Minibinder design against the quinol monooxygenase YgiN

Target, YgiN from Actinomycetes (possibly one domain of the protein): MSLTVIAVFDAARGKEDALRTALEAMIEPSLEEPGCLAYQPYVDPSRPGSMVIIEEWTGRDALERHFGTPHFRHVARELETLLSRPFSLRHLTDAGTPPAGQVRALRGRGREEREENEGKARGRGRGW

Starting binder, 64 residues: MRYRERLELSEEEYLEFLEERGIDPEDALENYQLWYKDPDGNDYVAILEPTDNGTVYVYIFERR

This is the structural model for those sequences.
């Protein structure tokens, strides 16, 4: 079963063209990876510093191997100065067809019953 | 950033992971990413991939 994700990248101020160039250089090497089924970058035309890559992998192991490749490791070092915040991944599911062996509708589960722990809400304050 | 490891966390382990780092679960769901620092002062980013059965895959990157 394939894994489809959207990677979201937000450029630091003044780094929009450099980010685009770095992400474009990822396309061919990523498509050559055995577990890469799709690797398609897009940019918001009204916000050129906001880019996404729609990716499809044969599985999570393939995505993890992608993170260990020389081309990803190279760009990941560049991203430290090119991004305003860390990139994110968002899992996409197929519309209209439940996963094999699963009959419940897709929905968040269990999030609302875990908020009573006392932790302080400061986990984002340390920045890049 | 340098990729370190993937964690496979049950729903309970994921909530514990957030609590240990002082992270509000609602914030984690909004951004699918977390920041934290270990006791030695190294910065990390955790990229979150929740699944339908409550399991969360966490990809840990070290900054530096």

The target site has a helical side, carrying R60, E64, F67, F72 and E80, and a loop and strand running from P86 to H91. The binder meets it mainly with side chains from its four strands. All structures and outcomes here are computed predictions, and none has been tested experimentally.

Each trial mutates the reference, meaning the best design so far, and is compared with it. Mutations are always in the binder and carry forward only when computed binding goes up.

Trial 1. W35L and F61I change a binder tryptophan that grazes target P86 and a phenylalanine nestled among target F67, F72 and F87. Computed binding goes down. The variant cannot be placed with confidence, so its contacts are unknown, but isoleucine may fill the aromatic cluster less well than a flat ring does.

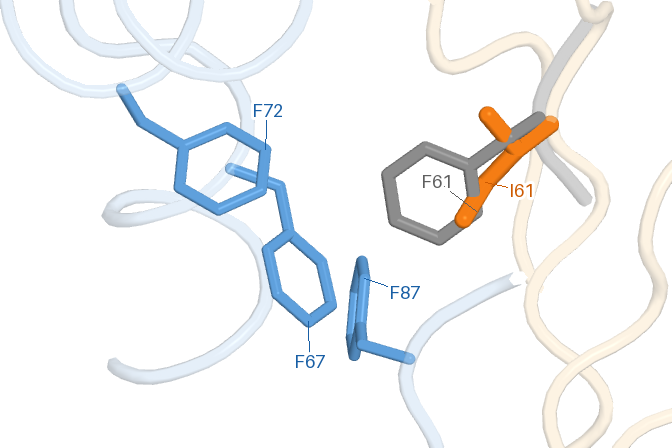
F61I on the reference pose near target F67, F72 and F87, with the old side chain gray, the new one orange and target residues blue. Dashes in these pictures mark polar contacts in a single prediction; the discussion ignores those that don't recur across predictions.

Trial 2. L15Y alters a first-helix residue with no lasting target contact, while F61E replaces the ring facing the target's phenylalanines. The pair sends computed binding down, and no reliable pose emerges. The likely cost is putting a carboxylate, which prefers water, into a hydrophobic patch.

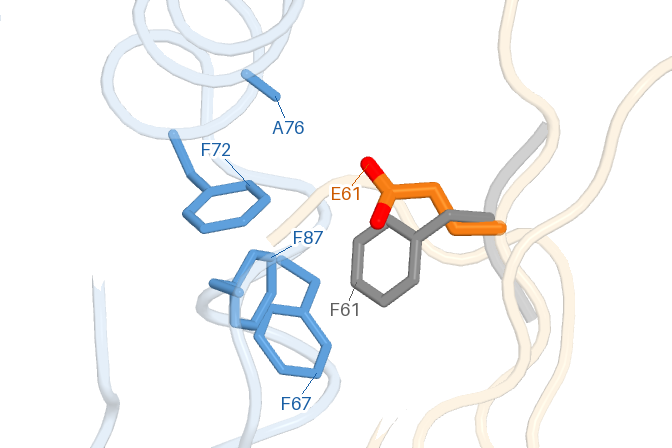
F61E on the reference pose, beside target F67, F72, A76 and F87.

Trial 3. D52A changes a loop residue that brushes target P99 and Q102, and V56R a strand 4 residue without steady target contact. Computed binding goes down, leaving the placement uncertain. Such faint contacts do not explain the result, though arginine might disturb the binder's own packing.

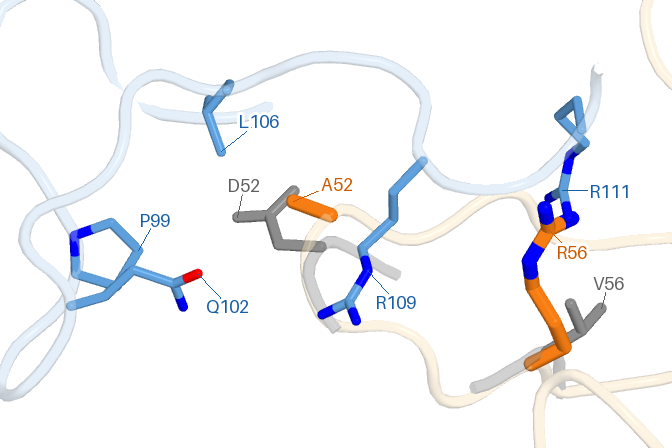
D52A and V56R on the reference pose, with target P99, Q102 and L106.

Trial 4. Y3V replaces a strand 1 tyrosine that hydrogen-bonds to target E64 and leans on F67; P50I replaces a proline just reaching target H91. Here computed binding goes down, with no dependable pose. Valine offers neither a hydroxyl nor a ring, a plausible cause, although P50I may contribute.

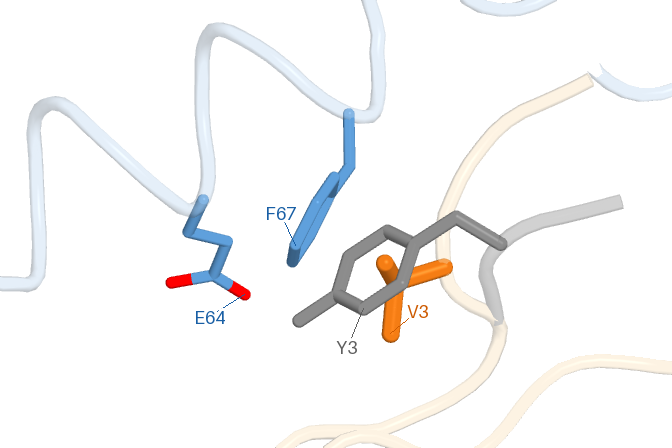
Y3V on the reference pose, facing target E64 and F67.

Trial 5. E49L changes a strand 3 glutamate that forms a salt bridge with target R60 and lies against H91. R64L changes the binder's last residue, which skims target E80. Computed binding goes down and the complex is poorly defined. Leucine cannot pair with the charge of target R60, which may be the larger loss.

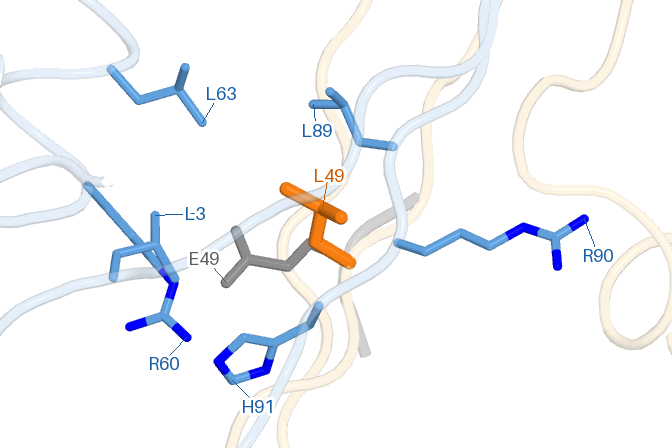
E49L on the reference pose, near target R60, L89 and H91.

Trial 6. R2E reverses a charge on strand 1 that has no steady target partner, and W35E replaces the strand 2 tryptophan grazing target P86. Computed binding goes up sharply, making this the reference. In a shifted pose, binder E2 forms salt bridges with target R73 and R77, and binder E35 rests on target P86. Matching the helix's positive charges probably helps, but neither mutation is tested alone.

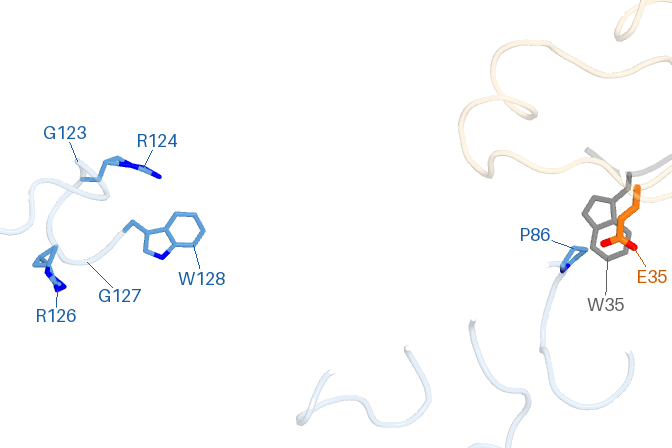
W35E with target P86, R124, R126 and W128.

Trial 7. M1E replaces a methionine that lies against target E80 and F87 and hydrogen-bonds to that glutamate through its backbone. Y3F removes the hydroxyl from the tyrosine contacting target E64 and F67. Computed binding goes far down, without a trustworthy pose. Repulsion from target E80, loss of the hydrogen bond to target E64, or both could be responsible.

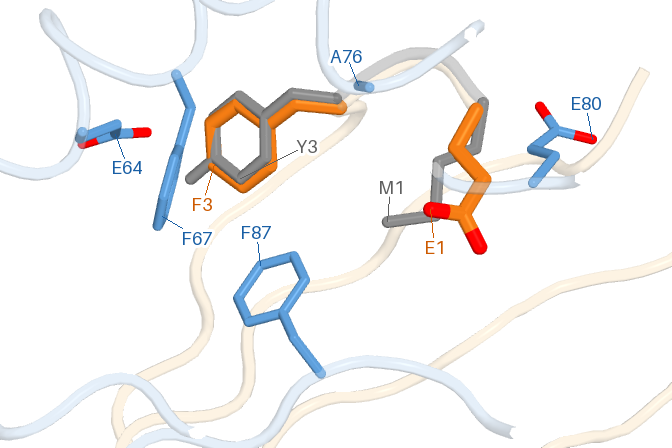
M1E and Y3F on the reference pose, with target E64, F67, E80 and F87.

Trial 8. R6L removes a strand 1 arginine that pairs with target D61 and E64 and hydrogen-bonds to the R60 backbone. T51L replaces a strand 3 threonine lightly touching target R60 and H91. Computed binding goes up, and both are kept. Binder L6 lies against target R60 and E64, and binder L51 against target H91. New hydrogen bonds join binder E49 to target H91 and binder Y59 to target R60. Nonpolar packing may be worth more here than salt bridges that compete with water.

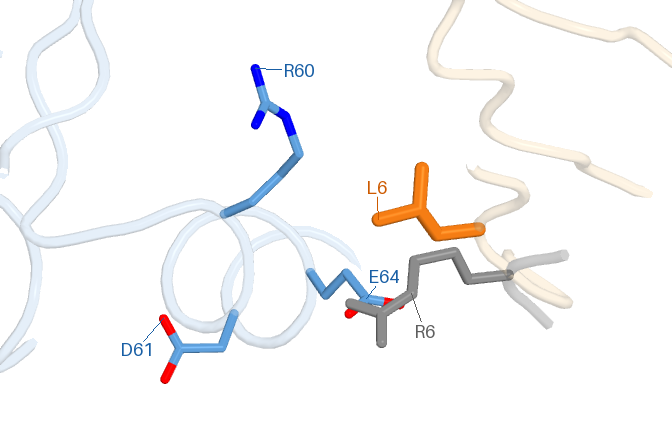
R6L beside target R60, D61 and E64.

Trial 9. N31H, Y32G, Q33N and I47V come together. Binder N31 has no steady contact, Y32 leans on target R90, Q33 hydrogen-bonds to the backbone of target P86, and I47 covers target F87, S88 and L89. With these, computed binding goes up, and all four enter the reference. Binder N33 now bonds to the backbone of both target P86 and F87, while binder V47 keeps the same neighbors and H31 and G32 only skim the target. The shorter amide may fit the target loop better, though its share cannot be separated.

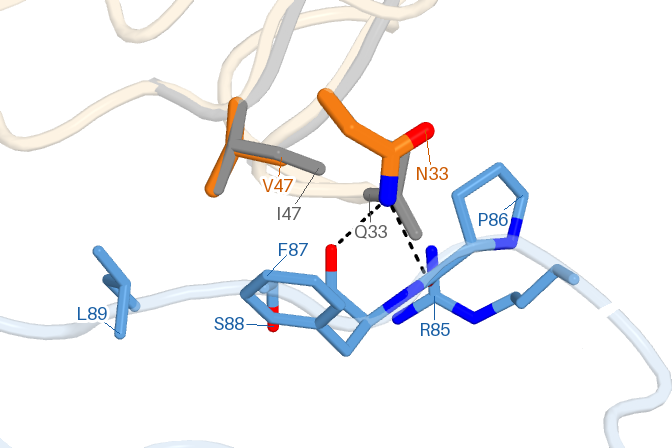
I47V and Q33N along target residues R85 to L89.

Trial 10. E2L and Y3E replace the binder's partners for target R73 and for target E64 and F67. N33Q and V47I restore the starting residues along target P86 to L89. Computed binding goes down steeply, and no pose is convincing. A lost salt bridge, an acid facing target E64 and a longer amide at the target loop could each contribute.

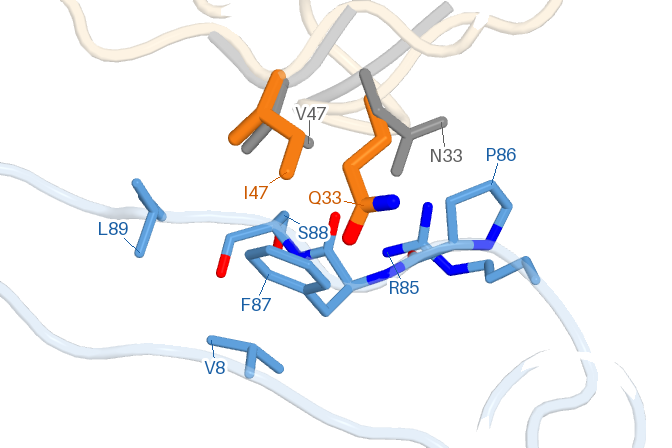
N33Q and V47I on the reference pose, along target R85 to L89.

Trial 11. M1Y changes the methionine against target E80 and F87, and L6K the leucine against target R60 and E64. Computed binding goes down by a wide margin. Yet binder Y1 adds contacts with target A76 and L79, and binder K6 forms salt bridges with target D61 and E64, while binder Y57 loses a hydrogen bond to target R60. These contacts do not readily explain the drop, although trial 8 also favors the design with leucine over a positive charge at position 6.

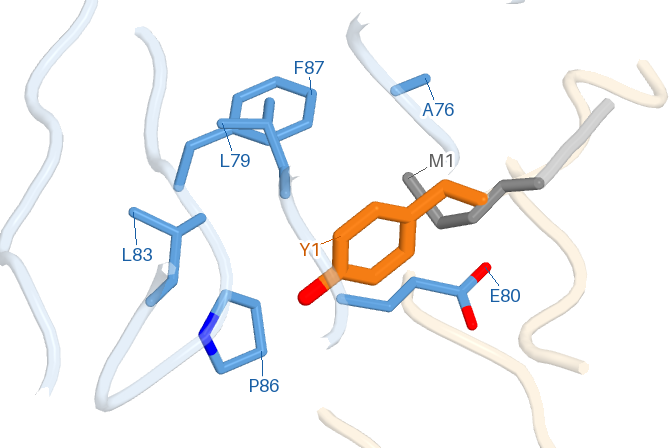
M1Y among target A76, L79, E80 and F87.

Trial 12. E2D shortens the acid paired with target R73, and L51M alters the contact with target H91. F61D replaces the ring in the target's aromatic cluster, and R63Y an arginine brushing target E80 and P86. Computed binding goes far down, with the binder's position unresolved. As in trial 2, an acid among phenylalanines is the chief suspect.

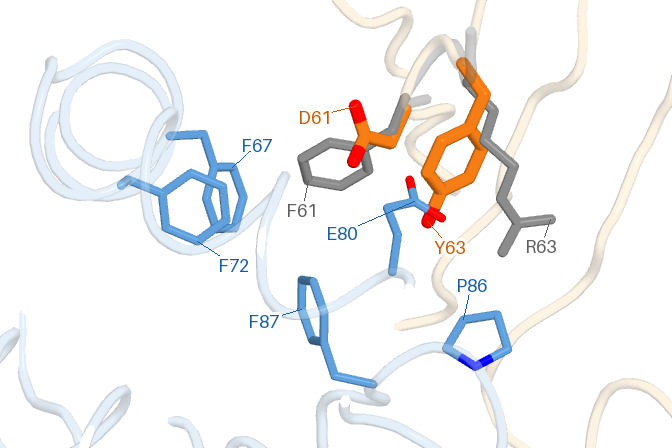
F61D and R63Y on the reference pose, with target F67, F72, E80, P86 and F87.

Trial 13. Y3K and Y57E replace tyrosines hydrogen-bonded to target E64 and R60, respectively. G32R and L48M change residues that graze target S88 and L89. The set takes computed binding down heavily and yields no reliable pose. Although lysine and glutamate complement the nearby target charges, they may not make up for the rings' packing.

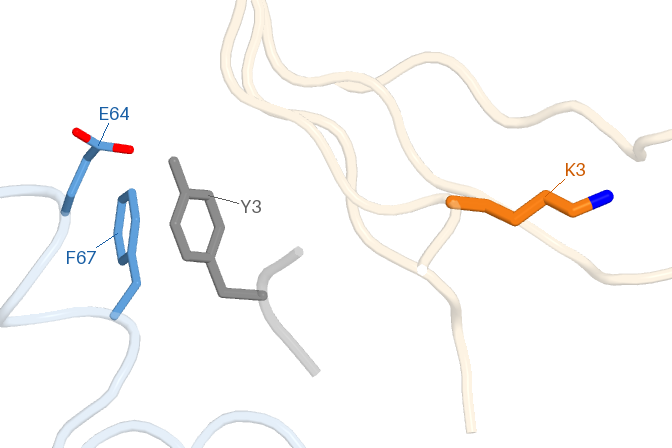
Y3K on the reference pose, next to target E64 and F67.

Trial 14. Y14T changes a first-helix residue lacking steady target contact, and D52P a loop residue just reaching target T93. Computed binding goes up, so both carry forward. Binder P52 settles against target T93, binder T14 still has no steady partner, and binder Y57 loses its hydrogen bond to target R60. Proline may stiffen the loop in a useful shape, though an indirect effect of Y14T is possible.

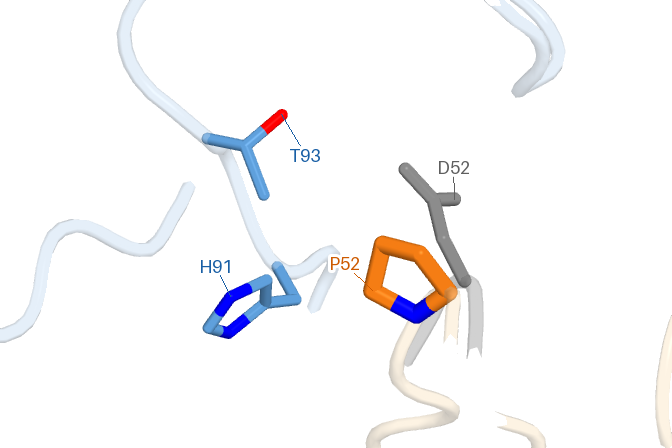
D52P with target H91 and T93.

Trial 15. K37R on strand 2 and N53D in a loop change residues with no persistent target contact. Computed binding stays about level, and the reference stands. Neither new side chain engages the target, which probably accounts for the lack of effect.

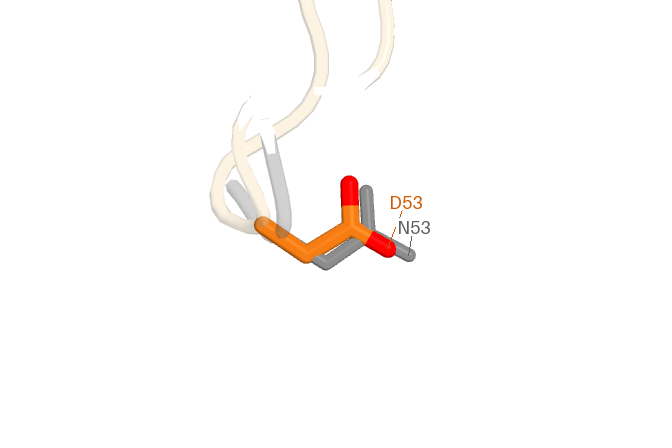
N53D, with no target residue close enough to draw.

Trial 16. M1E, E2L and F61M alter the contacts with target E80 and F87, with target R73 and R77, and with the aromatic cluster, respectively. E30H changes a second-helix residue without a steady partner. Computed binding goes down markedly, and the pose moves. Binder E1 loses target F87, binder L2 touches target R73 but cannot form salt bridges, and binder H30 makes no lasting contact. Binder M61 still reaches the phenylalanines, so the losses at positions 1 and 2 may matter, as may the missing ring.

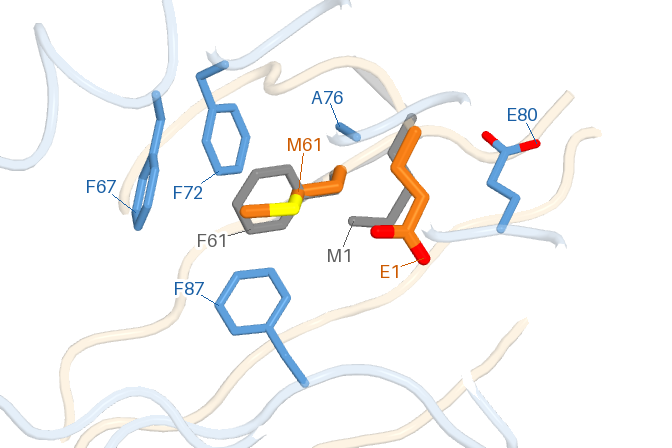
M1E and F61M with target F67, F72, A76, E80 and F87.

Trial 17. Y3W enlarges the ring at target E64 and F67, and E35K reverses the charge beside target P86. L51Y replaces the leucine on target H91, and F61I the ring in the aromatic cluster. Computed binding goes a long way down, and the variant has no well-defined placement. Tryptophan may not reproduce the tyrosine's hydrogen bond, and isoleucine may fit the cluster poorly, but no single cause is isolated.

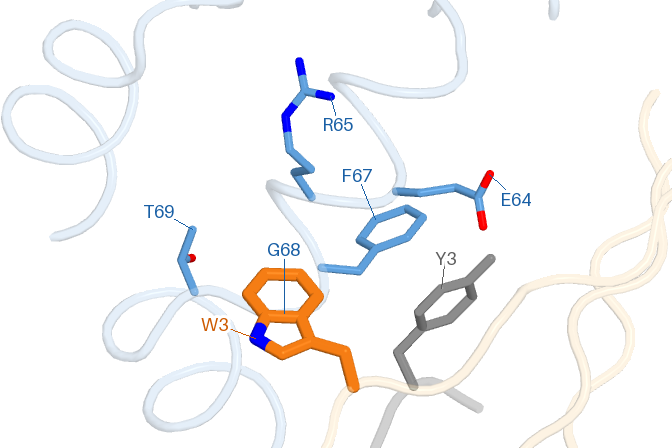
Y3W on the reference pose, near target E64, R65 and F67.

The best design overall comes from trial 14, with computed binding far above that of the start and a confidently predicted interface. It carries R2E, R6L, Y14T, N31H, Y32G, Q33N, W35E, I47V, T51L and D52P.

Final binder: MEYRELLELSEEETLEFLEERGIDPEDALEHGNLEYKDPDGNDYVAVLEPLPNGTVYVYIFERR

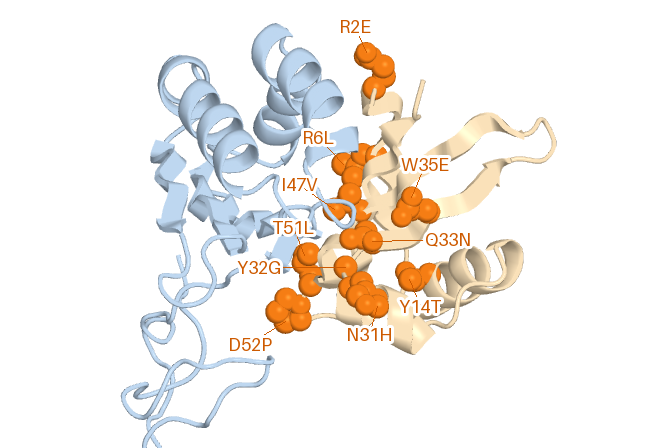
The final complex, with the target pale blue, the binder pale orange and side chains that differ from the start as orange spheres.

The predictions favor a binder with an aromatic center. Binder F61 sits among target F67, F72 and F87; binder Y3 combines packing on target F67 with a hydrogen bond to E64; and binder Y57 and Y59 lie against target R60. Nonpolar side chains extend this surface: M1 on target F87, L6 along target R60 and E64, V45 on target P86, V47 over target F87 to L89, L51 on target H91 and P52 on target T93.

The favored polar groups have specific partners: a glutamate at binder position 2 for target R73 and R77, another at 49 for target R60 and H91, and an asparagine at 33 for the backbone of target P86 and F87. Binder E35 also rests on that proline.

The predictions argue against acids at binder positions 1, 3 and 61, and against leucine in place of the glutamates at 2 and 49. Every variant that changes binder M1, Y3 or F61 has lower computed binding, although always alongside other mutations. Extra salt bridges are no guarantee either, since the designs pairing binder position 6 with target D61 and E64 fare worse than their leucine counterparts.